# Mutating a minibinder against a NodB homology domain

The target was a NodB homology domain-containing protein from a candidate division KSB1 bacterium.

Target sequence: MPELFIKLMPRLWFRAPMQTNQIYLTFDDGPHPERTPFILEVLDHFDIPATFFLIGKRAQRNPDFVRRIAARHRIGNHTWNHPNLRWQNARVFAAELESTRKLLEDLSGASVRLFRPPYGAFGPSLAHYARAHDHQIVLWQILPWDFRPERSAQEISDCILRHAAGGSIIVLHDGHSCAEKTSIALRSCLPLLLEQGYQFSALPNHFCEETAATIMAQSGNDRS

Starting minibinder: MMKLAKLEVYPLSDNQFFNYIELEDEDTGDRLPFGYIAEFPNGKPTEEEVRKEVEKQLDEAVSAYPVYAPFKEEILEKLVKGIMKALS

Predicted structure:
């Protein structure tokens, strides 16, 4: 493919693009001073680094919490106001993504390249914008629906155990009222996954590159 | 000239499906992607429930990007078929 054409195509991460025993826990909608600690405590207990996609306005209100998370975990961009960006334009993207990125980089002292669109929703303009401005769109392979009130901790744990595989990206929510329930679910499933030989890591800013685009093409109808 | 270059259904669970669509401009090779999650909160959906949800999402896409309009019926049928296959 022409180099320009490849630069315009989105690179979407649903999982790691290579064979690995790593699992990637990711958490959306934080920081929350009362809810996020439930998640941080379980991650500390098991000595597991993870990735937190933070809402800009919440990060602004909780700067010390952002620093606390960044000390052991990777920070990602979850927009300033958590809007659905699917049909929006570049002016909205700049306001939601760049302001949040600047704040999170200032607070954490680290590069913030990872971006998760609210609701997993994007359209052509957002996909192009993210590529052009070096935002890596991160989605997920496993959504246990932890934020739903009818889901028990056991059901969340069982969903993770049934579906987790090497390279899985799992989305959970620390900024939601479910955070304590999610922590209970993780206390149940994490020991079992560790015993099976899985390891847990924060998402990198880059995988061993280019393979992410190749993996997505192989899972679609695009072949060599 | 535009063509439907990619259409994928990724089952996330038995009631949640990530749908990914690309059009391609055949003259330039430019791609127009969009993605969304089709959700069925009452559990395993019927074909009619799937069709209704997918058509709603496609109507929104056409309203935002009229270039999808010539492909709406093809995309609808392929997404419905893909979701129903994953449920069977």
């Amino acid at each position: 493919m022409p180099e320009l054409f490849i630069k315009l195509m989105p690179r979407l991460w649903f999982r790691a693009p290579m064979q690995t025993n790593q699992i990637y826990l990711t958490f959306d909608d934080g920081p929350h001073p009362e809810r996020t600690p439930f998640i941080l405590e379980v991650l500390d207990h098991f000595d597991i680094p993870a990735t937190f996609f933070l809402i800009g306005k919440r990060a602004q209100r909780n700067p010390d919490f952002v620093r606390r998370i960044a000390a052991r975990h990777r920070i990602g961009n979850h927009t300033w106001n958590h809007p659905n960006l699917r049909w929006q334009n570049a002016r909205v993207f700049a306001a939601e993504l760049e302001s949040t990125r600047k704040l999170l980089e200032d607070l954490s002292g680290a590069s913030v390249r990872l971006f998760r669109p609210p609701y997993g929703a994007f359209g052509p303009s957002l996909a192009h914008y993210a590529r052009a401005h070096d935002h890596q769109i991160v989605l997920w392979q496993i959504l246990p629906w932890d934020f739903r009130p009818e889901r028990s901790a056991q059901e969340i744990s069982d969903c993770i155990l049934r579906h987790a595989a090497g390279g899985s990206i799992i989305v959970l929510h620390d900024g939601h009222s479910c955070a304590e329930k999610t922590s209970i679910a993780l206390r149940s499933c994490l020991p079992l996954l560790l015993e099976q030989g899985y390891q847990f890591s924060a998402l990198p800013n880059h995988f061993c590159e280019e393979t992410a685009a190749t993996i997505m093409a192989q899972s679609g109808n695009d072949r060599s | 000239m535009m063509k439907l270059a990619k259409l994928e259904v990724y089952p996330l669970s038995d009631n949640q499906f990530f749908n990914y669509i690309e059009l391609e401009d055949e003259d330039t090779g430019d791609r127009l992607p969009f993605g969304y999650i089709a959700e069925f909160p009452n559990g395993k959906p019927t074909e009619e429930e799937v069709r209704k949800e997918v058509e709603k999402q496609l109507d929104e896409a056409v309203s935002a990007y009229p270039v999808y309009a010539p492909f709406k019926e093809e995309i609808l049928e392929k997404l419905v078929k893909g979701i129903m296959k994953a449920l069977s």

All structures and binding effects here were predicted from modelled interfaces, not measured.

## Step 1: A64F

The binder's A64, on its first helix, rested against target W87. With phenylalanine there, engagement with the target was predicted to fade, so the starting design stayed. The variant had no reliable binding pose. Alanine may have let the helix approach the tryptophan more closely than a bulky ring could.

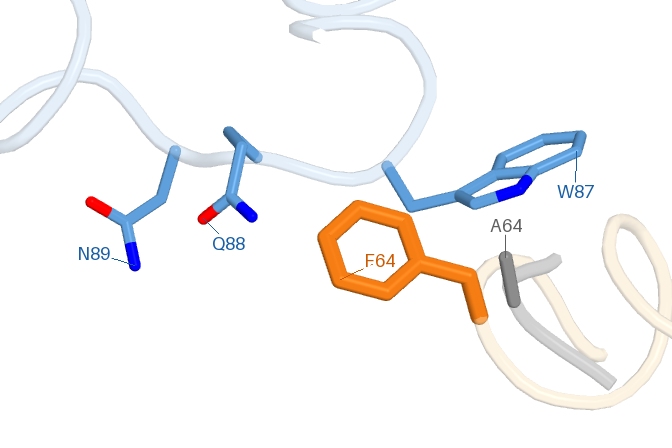
A64F beside target W87, Q88 and N89, with the old side chain in gray, the new one in orange and target residues in blue. The close-ups each come from a single predicted structure, whose polar contacts are dashed; only those that persist from model to model count as bonds in the text.

## Step 2: E22I/G35M

The binder's E22, on strand 2, only grazed target M9, while G35 on strand 3 formed a backbone-to-backbone hydrogen bond with target F122. With E22I/G35M, the modelled complex seemed far more loosely bound, and both mutations were dropped. No dependable pose emerged. Methionine may have disturbed the close backbone pairing, though E22I could have contributed.

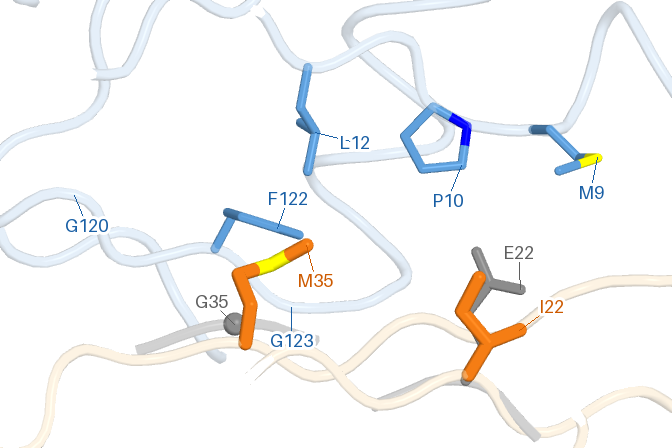
G35M and E22I, laid onto the earlier pose, near target M9, L12 and F122.

## Step 3: E60A/A64I

On the binder's first helix, E60 formed a salt bridge with target R86, and A64 touched target W87. Compared with the best design so far, the double mutant showed a loss of predicted affinity and was set aside. Its placement was uncertain. Alanine could not pair with arginine, and branched isoleucine may have crowded the tryptophan, but the two effects could not be separated.

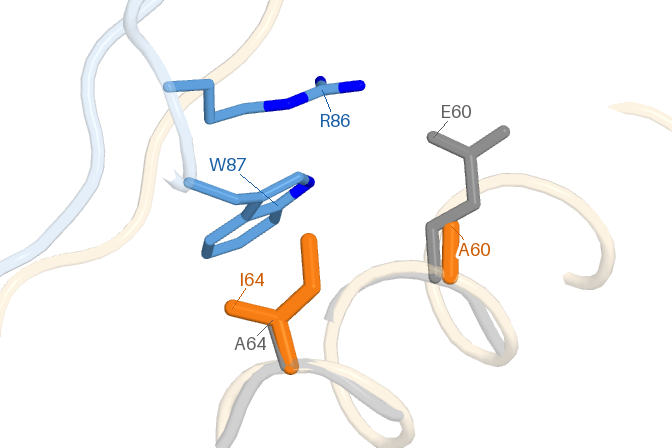
A64I and E60A, laid onto the earlier pose, beside target R86 and W87.

## Step 4: Y10F/S13P/D14E/L32W

The binder's Y10 on strand 1 and D14 in the following loop had no lasting target contacts. Its S13 brushed target W145, and L32 on strand 3 lay against target P124. Once the binder carried all four mutations, its predicted affinity rose sharply, making it the best design so far.

The pose shifted. Binder E14 formed salt bridges with target R151 and R162, hydrogen-bonded to H163, and packed against W145, C159 and H163. Binder P13 met target Q141 and H163, F10 met target F5, and W32 kept the contact with target P124. Elsewhere, binder Q16 gained hydrogen bonds to target W140 and the L143 backbone, while binder L12 lost its packing against W140. Glutamate's extra methylene plausibly brought its charge within reach of the arginines, although no mutation was tested alone.

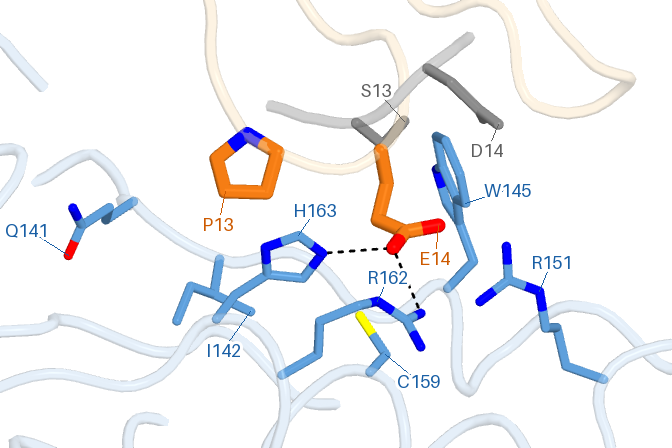
D14E and S13P among target Q141, W145, R151, C159, R162 and H163.

## Step 5: F18D/W32L/Q57Y/Y65R

The binder's F18, on strand 2, sat among target F5, L12, F14, F122 and L139, and its W32 touched target P124. Binder Q57 hydrogen-bonded to target R86, while loop residue Y65 packed against target W87 and P124 and hydrogen-bonded to S125. This variant's predicted engagement faded severely, and it was discarded.

No trustworthy pose was found. Burying aspartate in a hydrophobic patch is costly, which made F18D a likely culprit, but the other mutations also altered contacting residues.

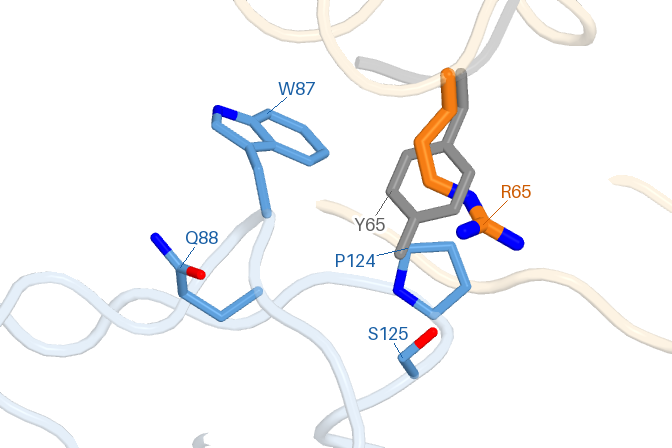
Y65R, laid onto the earlier pose, near target W87, Q88, P124 and S125.

## Step 6: F10P/I37S/P41L/E60N

Binder F10 touched target F5, I37 on strand 3 touched target W140, and loop residue P41 lay against target W145 and R148. Binder E60 paired with target R86. With these mutations, the complex seemed much more loosely bound in the prediction, so none was kept.

The binder could not be placed with confidence. Proline may have disrupted strand 1, serine offered less nonpolar surface, leucine relaxed a constrained loop, and asparagine removed a charge. Any of these could have mattered.

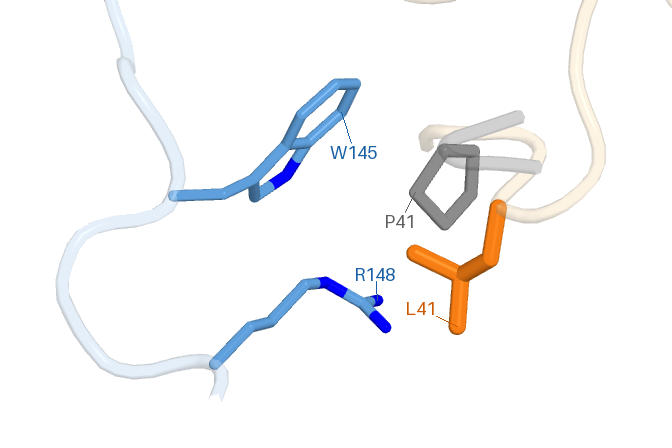
P41L, laid onto the earlier pose, beside target W145 and R148.

## Step 7: F34M

The binder's F34, on strand 3, packed against target W87 and G123. Relative to the best design so far, F34M showed a gain in predicted affinity and was carried forward.

Methionine kept only the W87 contact, but binder Y36 now reached target A121, and binder Y65 met target G123 and hydrogen-bonded to the Q88 backbone. The salt bridges from binder E14 to target R151 and from binder E60 to target R86 were lost. A flexible side chain may have let its neighbours settle better than the rigid ring had.

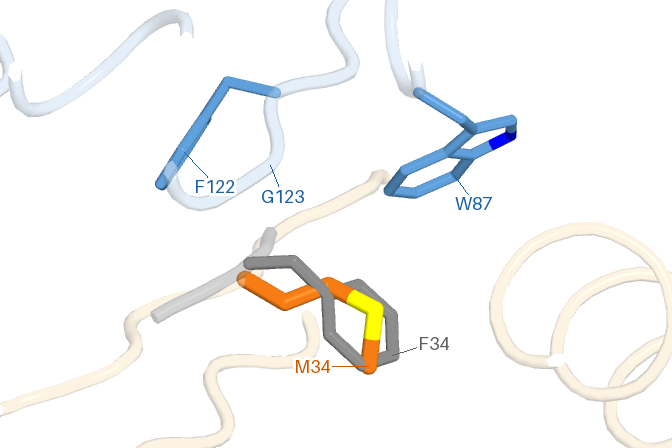
F34M near target W87, F122 and G123, with the old binder laid onto the new pose.

## Step 8: F10Y/E14D/G35R/A64S

By now binder F10 had no persistent target contact, whereas E14 engaged target W145, C159, R162 and H163. Binder G35 paired with the target F122 backbone, and A64 touched target W87. When the binder carried this set, its computed affinity fell steeply, and the F34M design stayed.

There was no reliable pose to inspect. Aspartate may have been too short to replace E14, and arginine may have disturbed the pairing at position 35, but neither was isolated.

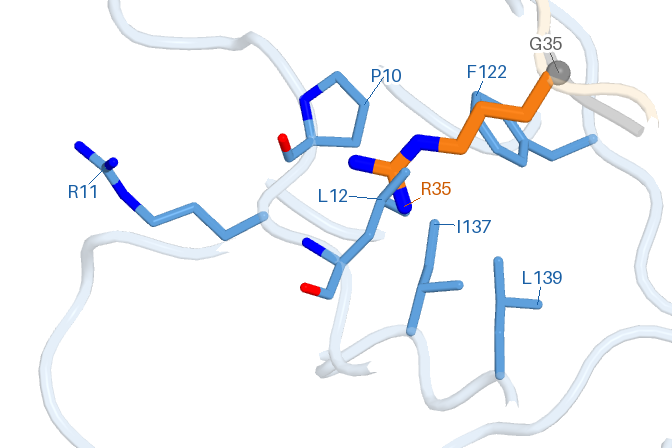
G35R, laid onto the earlier pose, near target L12, F122 and L139.

## Step 9: Q16N

The binder's Q16, on strand 2, hydrogen-bonded to target W140 and the L143 backbone and packed against L143 and W145. The Q16N variant's engagement was predicted to weaken greatly, so glutamine was retained.

Asparagine kept only the W145 contact, and the pose shifted. Binder E14 traded its salt bridge with target R162 for one with R151, and binder P13 left target Q141. Although the amide group was unchanged, a chain one methylene shorter probably could not reach the same partners.

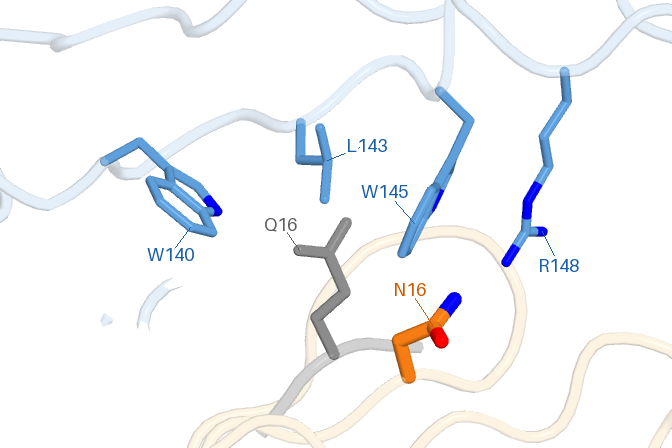
Q16N beside target W140, L143, W145 and R148.

## Step 10: G35A/P41E

Binder G35 held the backbone hydrogen bond to target F122, and P41 rested against target W145 and R148. With G35A/P41E, the predicted complex seemed far looser, and the pair was rejected. No convincing pose remained. Even a methyl group may have been unwelcome at position 35, or the loop may have missed proline's rigidity and packing.

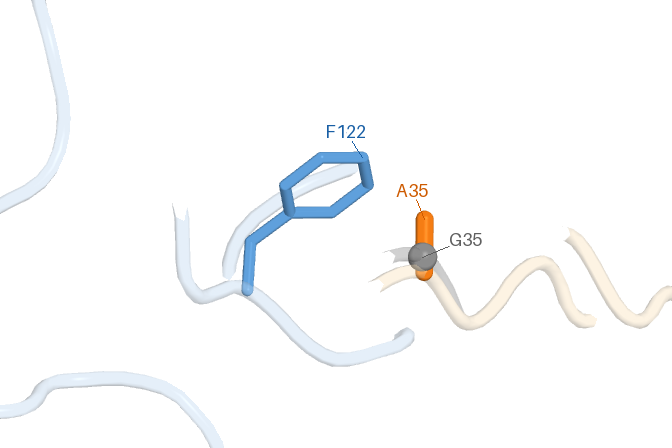
G35A beside target F122.

## Step 11: N42D

The binder's loop residue N42 made only glancing contact with target R148 and E150. Against the best design so far, N42D showed essentially no change in predicted affinity and was not adopted. Aspartate formed a salt bridge with R148 but also sat near the negatively charged E150. Attraction and repulsion probably cancelled.

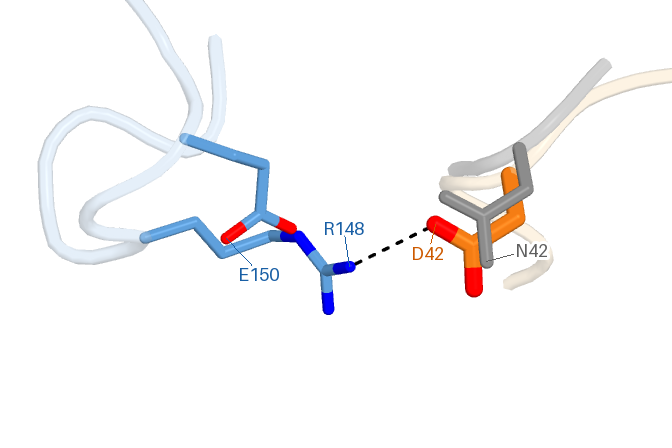
N42D near target R148 and E150.

## Step 12: I37P/Y65M

Binder I37 touched target W140. Binder Y65 packed against target G123, P124 and S125 and hydrogen-bonded to S125 and the Q88 backbone. With both replaced, the binder's predicted affinity rose, and this became the best design so far.

Binder P37 lay against target Y119 and G120, and M65 against target W87 and P124. Binder E39 and Y68 picked up target W145 and W87, respectively, and binder N42 hydrogen-bonded to target R148. Losses included the hydrogen bond from binder Q16 to target W140. Better nonpolar packing may have outweighed the missing hydrogen bonds, though the credit belonged to the pair.

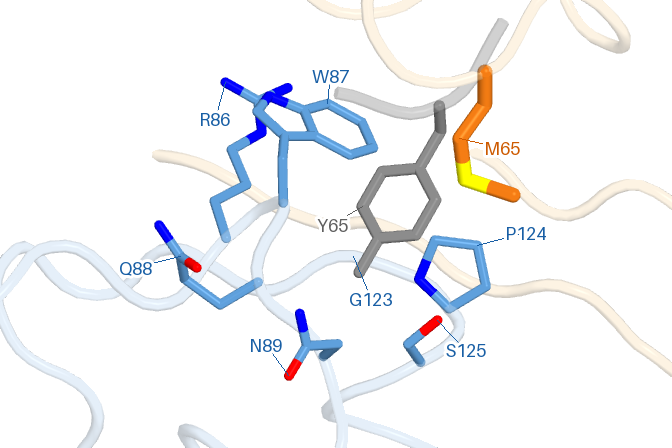
Y65M near target W87, Q88, G123, P124 and S125.

## Step 13: Q16N/Y36F

Binder Q16 still hydrogen-bonded to the target L143 backbone and packed against L143 and W145, while Y36 on strand 3 touched target R86 and A121. This variant's modelled engagement declined, and it was not kept.

N16 touched only target W145, and F36 only target R86. The loss of L143 echoed step 9, again suggesting that asparagine was too short. The effect of removing tyrosine's hydroxyl remained unclear.

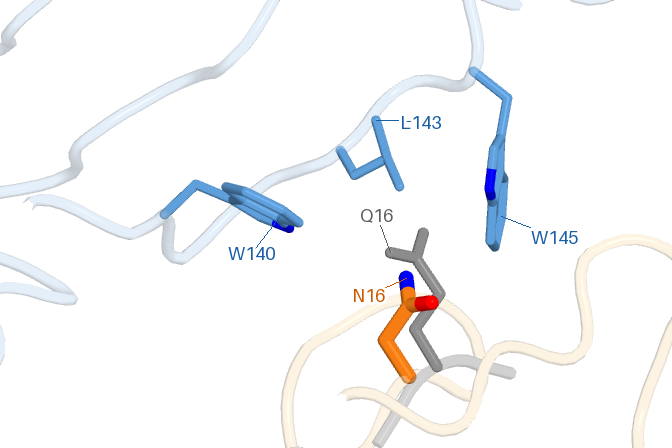
Q16N beside target W140, L143 and W145.

## Step 14: P33W/Y36F

On the binder's third strand, P33 touched target M9, and Y36 touched target R86 and A121. With P33W/Y36F, the modelled complex seemed much less tightly bound, so both mutations were abandoned.

W33 reached target R11, F122 and A127, while F36 again lacked A121. Binder R31 lost its backbone hydrogen bond to target H128, and binder P37 left target Y119. The large indole may have unseated the strand despite its new contacts, although Y36F could have shared the blame.

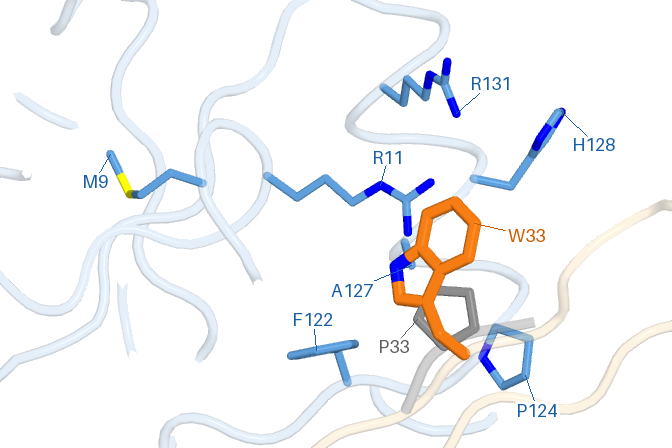
P33W near target M9, R11, F122, A127 and H128.

## Step 15: Y20I

The binder's Y20, on strand 2, packed against target L12 and F122. Compared with the best design so far, Y20I showed lower predicted affinity, and tyrosine stayed.

Isoleucine touched target F14 instead, while binder Y36 and P37 lost target A121 and Y119, respectively. The shorter, branched side chain probably could not fill the space that tyrosine had occupied.

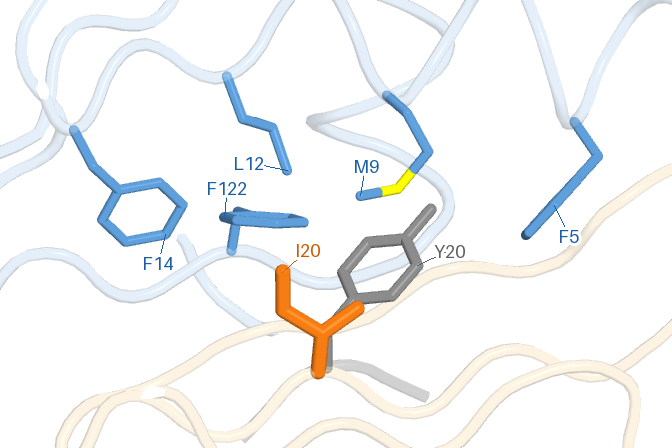
Y20I near target L12, F14 and F122.

## Step 16: E8W/L12G/Y20F/G35N

On the binder's first strand, E8 had no stable target contact, and L12 skimmed target W140 and Q141. Binder Y20 packed against target L12 and F122, and G35 paired with the F122 backbone. When the binder carried these mutations, its predicted affinity dropped heavily, and none was adopted.

Binder W8 met target F5, L8 and M9, F20 met target M9 and L12, and G12 only grazed target Q141. Binder N35 kept the backbone pairing, packed against target F122 and hydrogen-bonded to the G120 backbone. However, the pose shifted, breaking the hydrogen bonds from binder E14 to target H163 and from binder Q16 to target L143. The new contacts may have come at the expense of more valuable ones, and glycine may have destabilized strand 1.

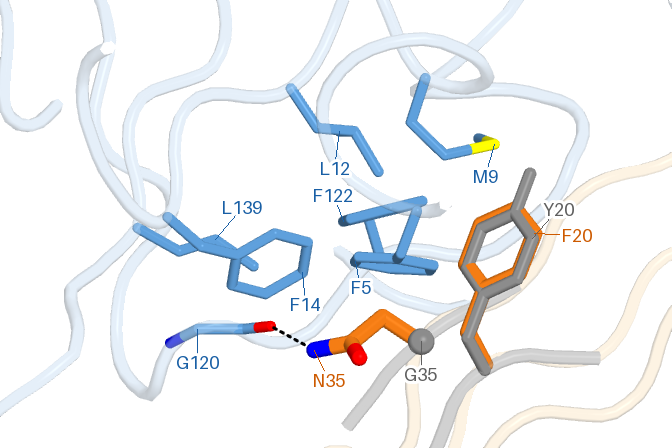
Y20F and G35N near target M9, L12, G120 and F122.

## Step 17: G35P

Binder G35 still formed its backbone hydrogen bond with target F122. The G35P variant's predicted engagement fell away sharply, and glycine was kept. No credible pose emerged. Proline lacks a backbone NH and restricts the chain's shape, and either could have spoiled the pairing. Every variant that replaced G35 fared much worse, suggesting that glycine suited this close approach, though only proline was tested alone.

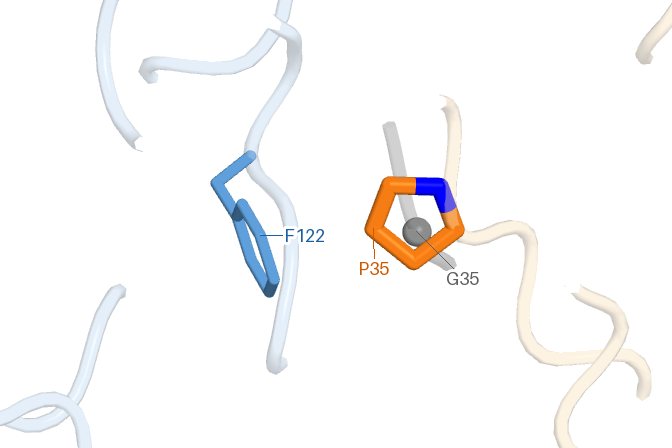
G35P beside target F122.

## The best design and what the target wants

The best design came from step 12 and carried Y10F/S13P/D14E/L32W/F34M/I37P/Y65M. Its interface was modelled with confidence, and it was predicted to bind far better than the starting design.

Final sequence: MMKLAKLEVFPLPENQFFNYIELEDEDTGDRWPMGYPAEFPNGKPTEEEVRKEVEKQLDEAVSAMPVYAPFKEEILEKLVKGIMKALS

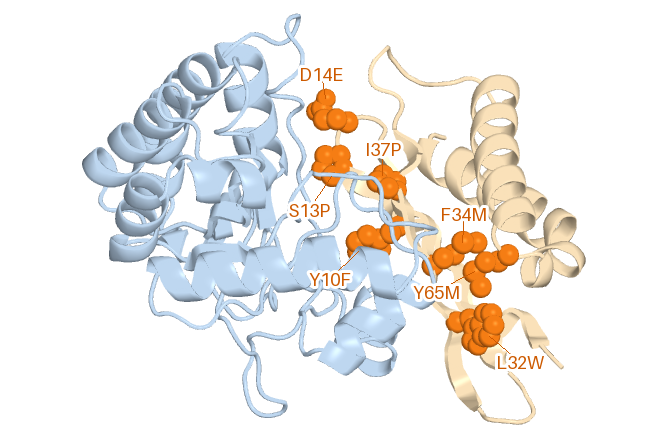
The final complex, with the target in pale blue, the binder in pale orange and side chains that differ from the start as orange spheres.

The predictions favored a binder whose third strand lay close to the target, with G35 pairing with the F122 backbone. Beside it, binder F18 and Y20 covered the hydrophobic patch of target L12, F14, F122 and L139. Around target W87, the favored binder residues were a flexible methionine at 34, a small alanine at 64 and, together with P37, methionine at 65.

Polar positions appeared to need reach. Glutamine at binder position 16 reached the target L143 backbone, and glutamate at 14, introduced with P13, F10 and W32, reached target R151, R162 and H163.

The predictions argued against replacing binder G35, shortening Q16, putting bulk at 64 or swapping Y20 for isoleucine. Less certainly, they disfavored a charge at 18, tryptophan at 33 and the loss of P41. An added salt bridge brought no predicted gain when a like charge sat nearby, and new contacts did not rescue variants that lost established ones.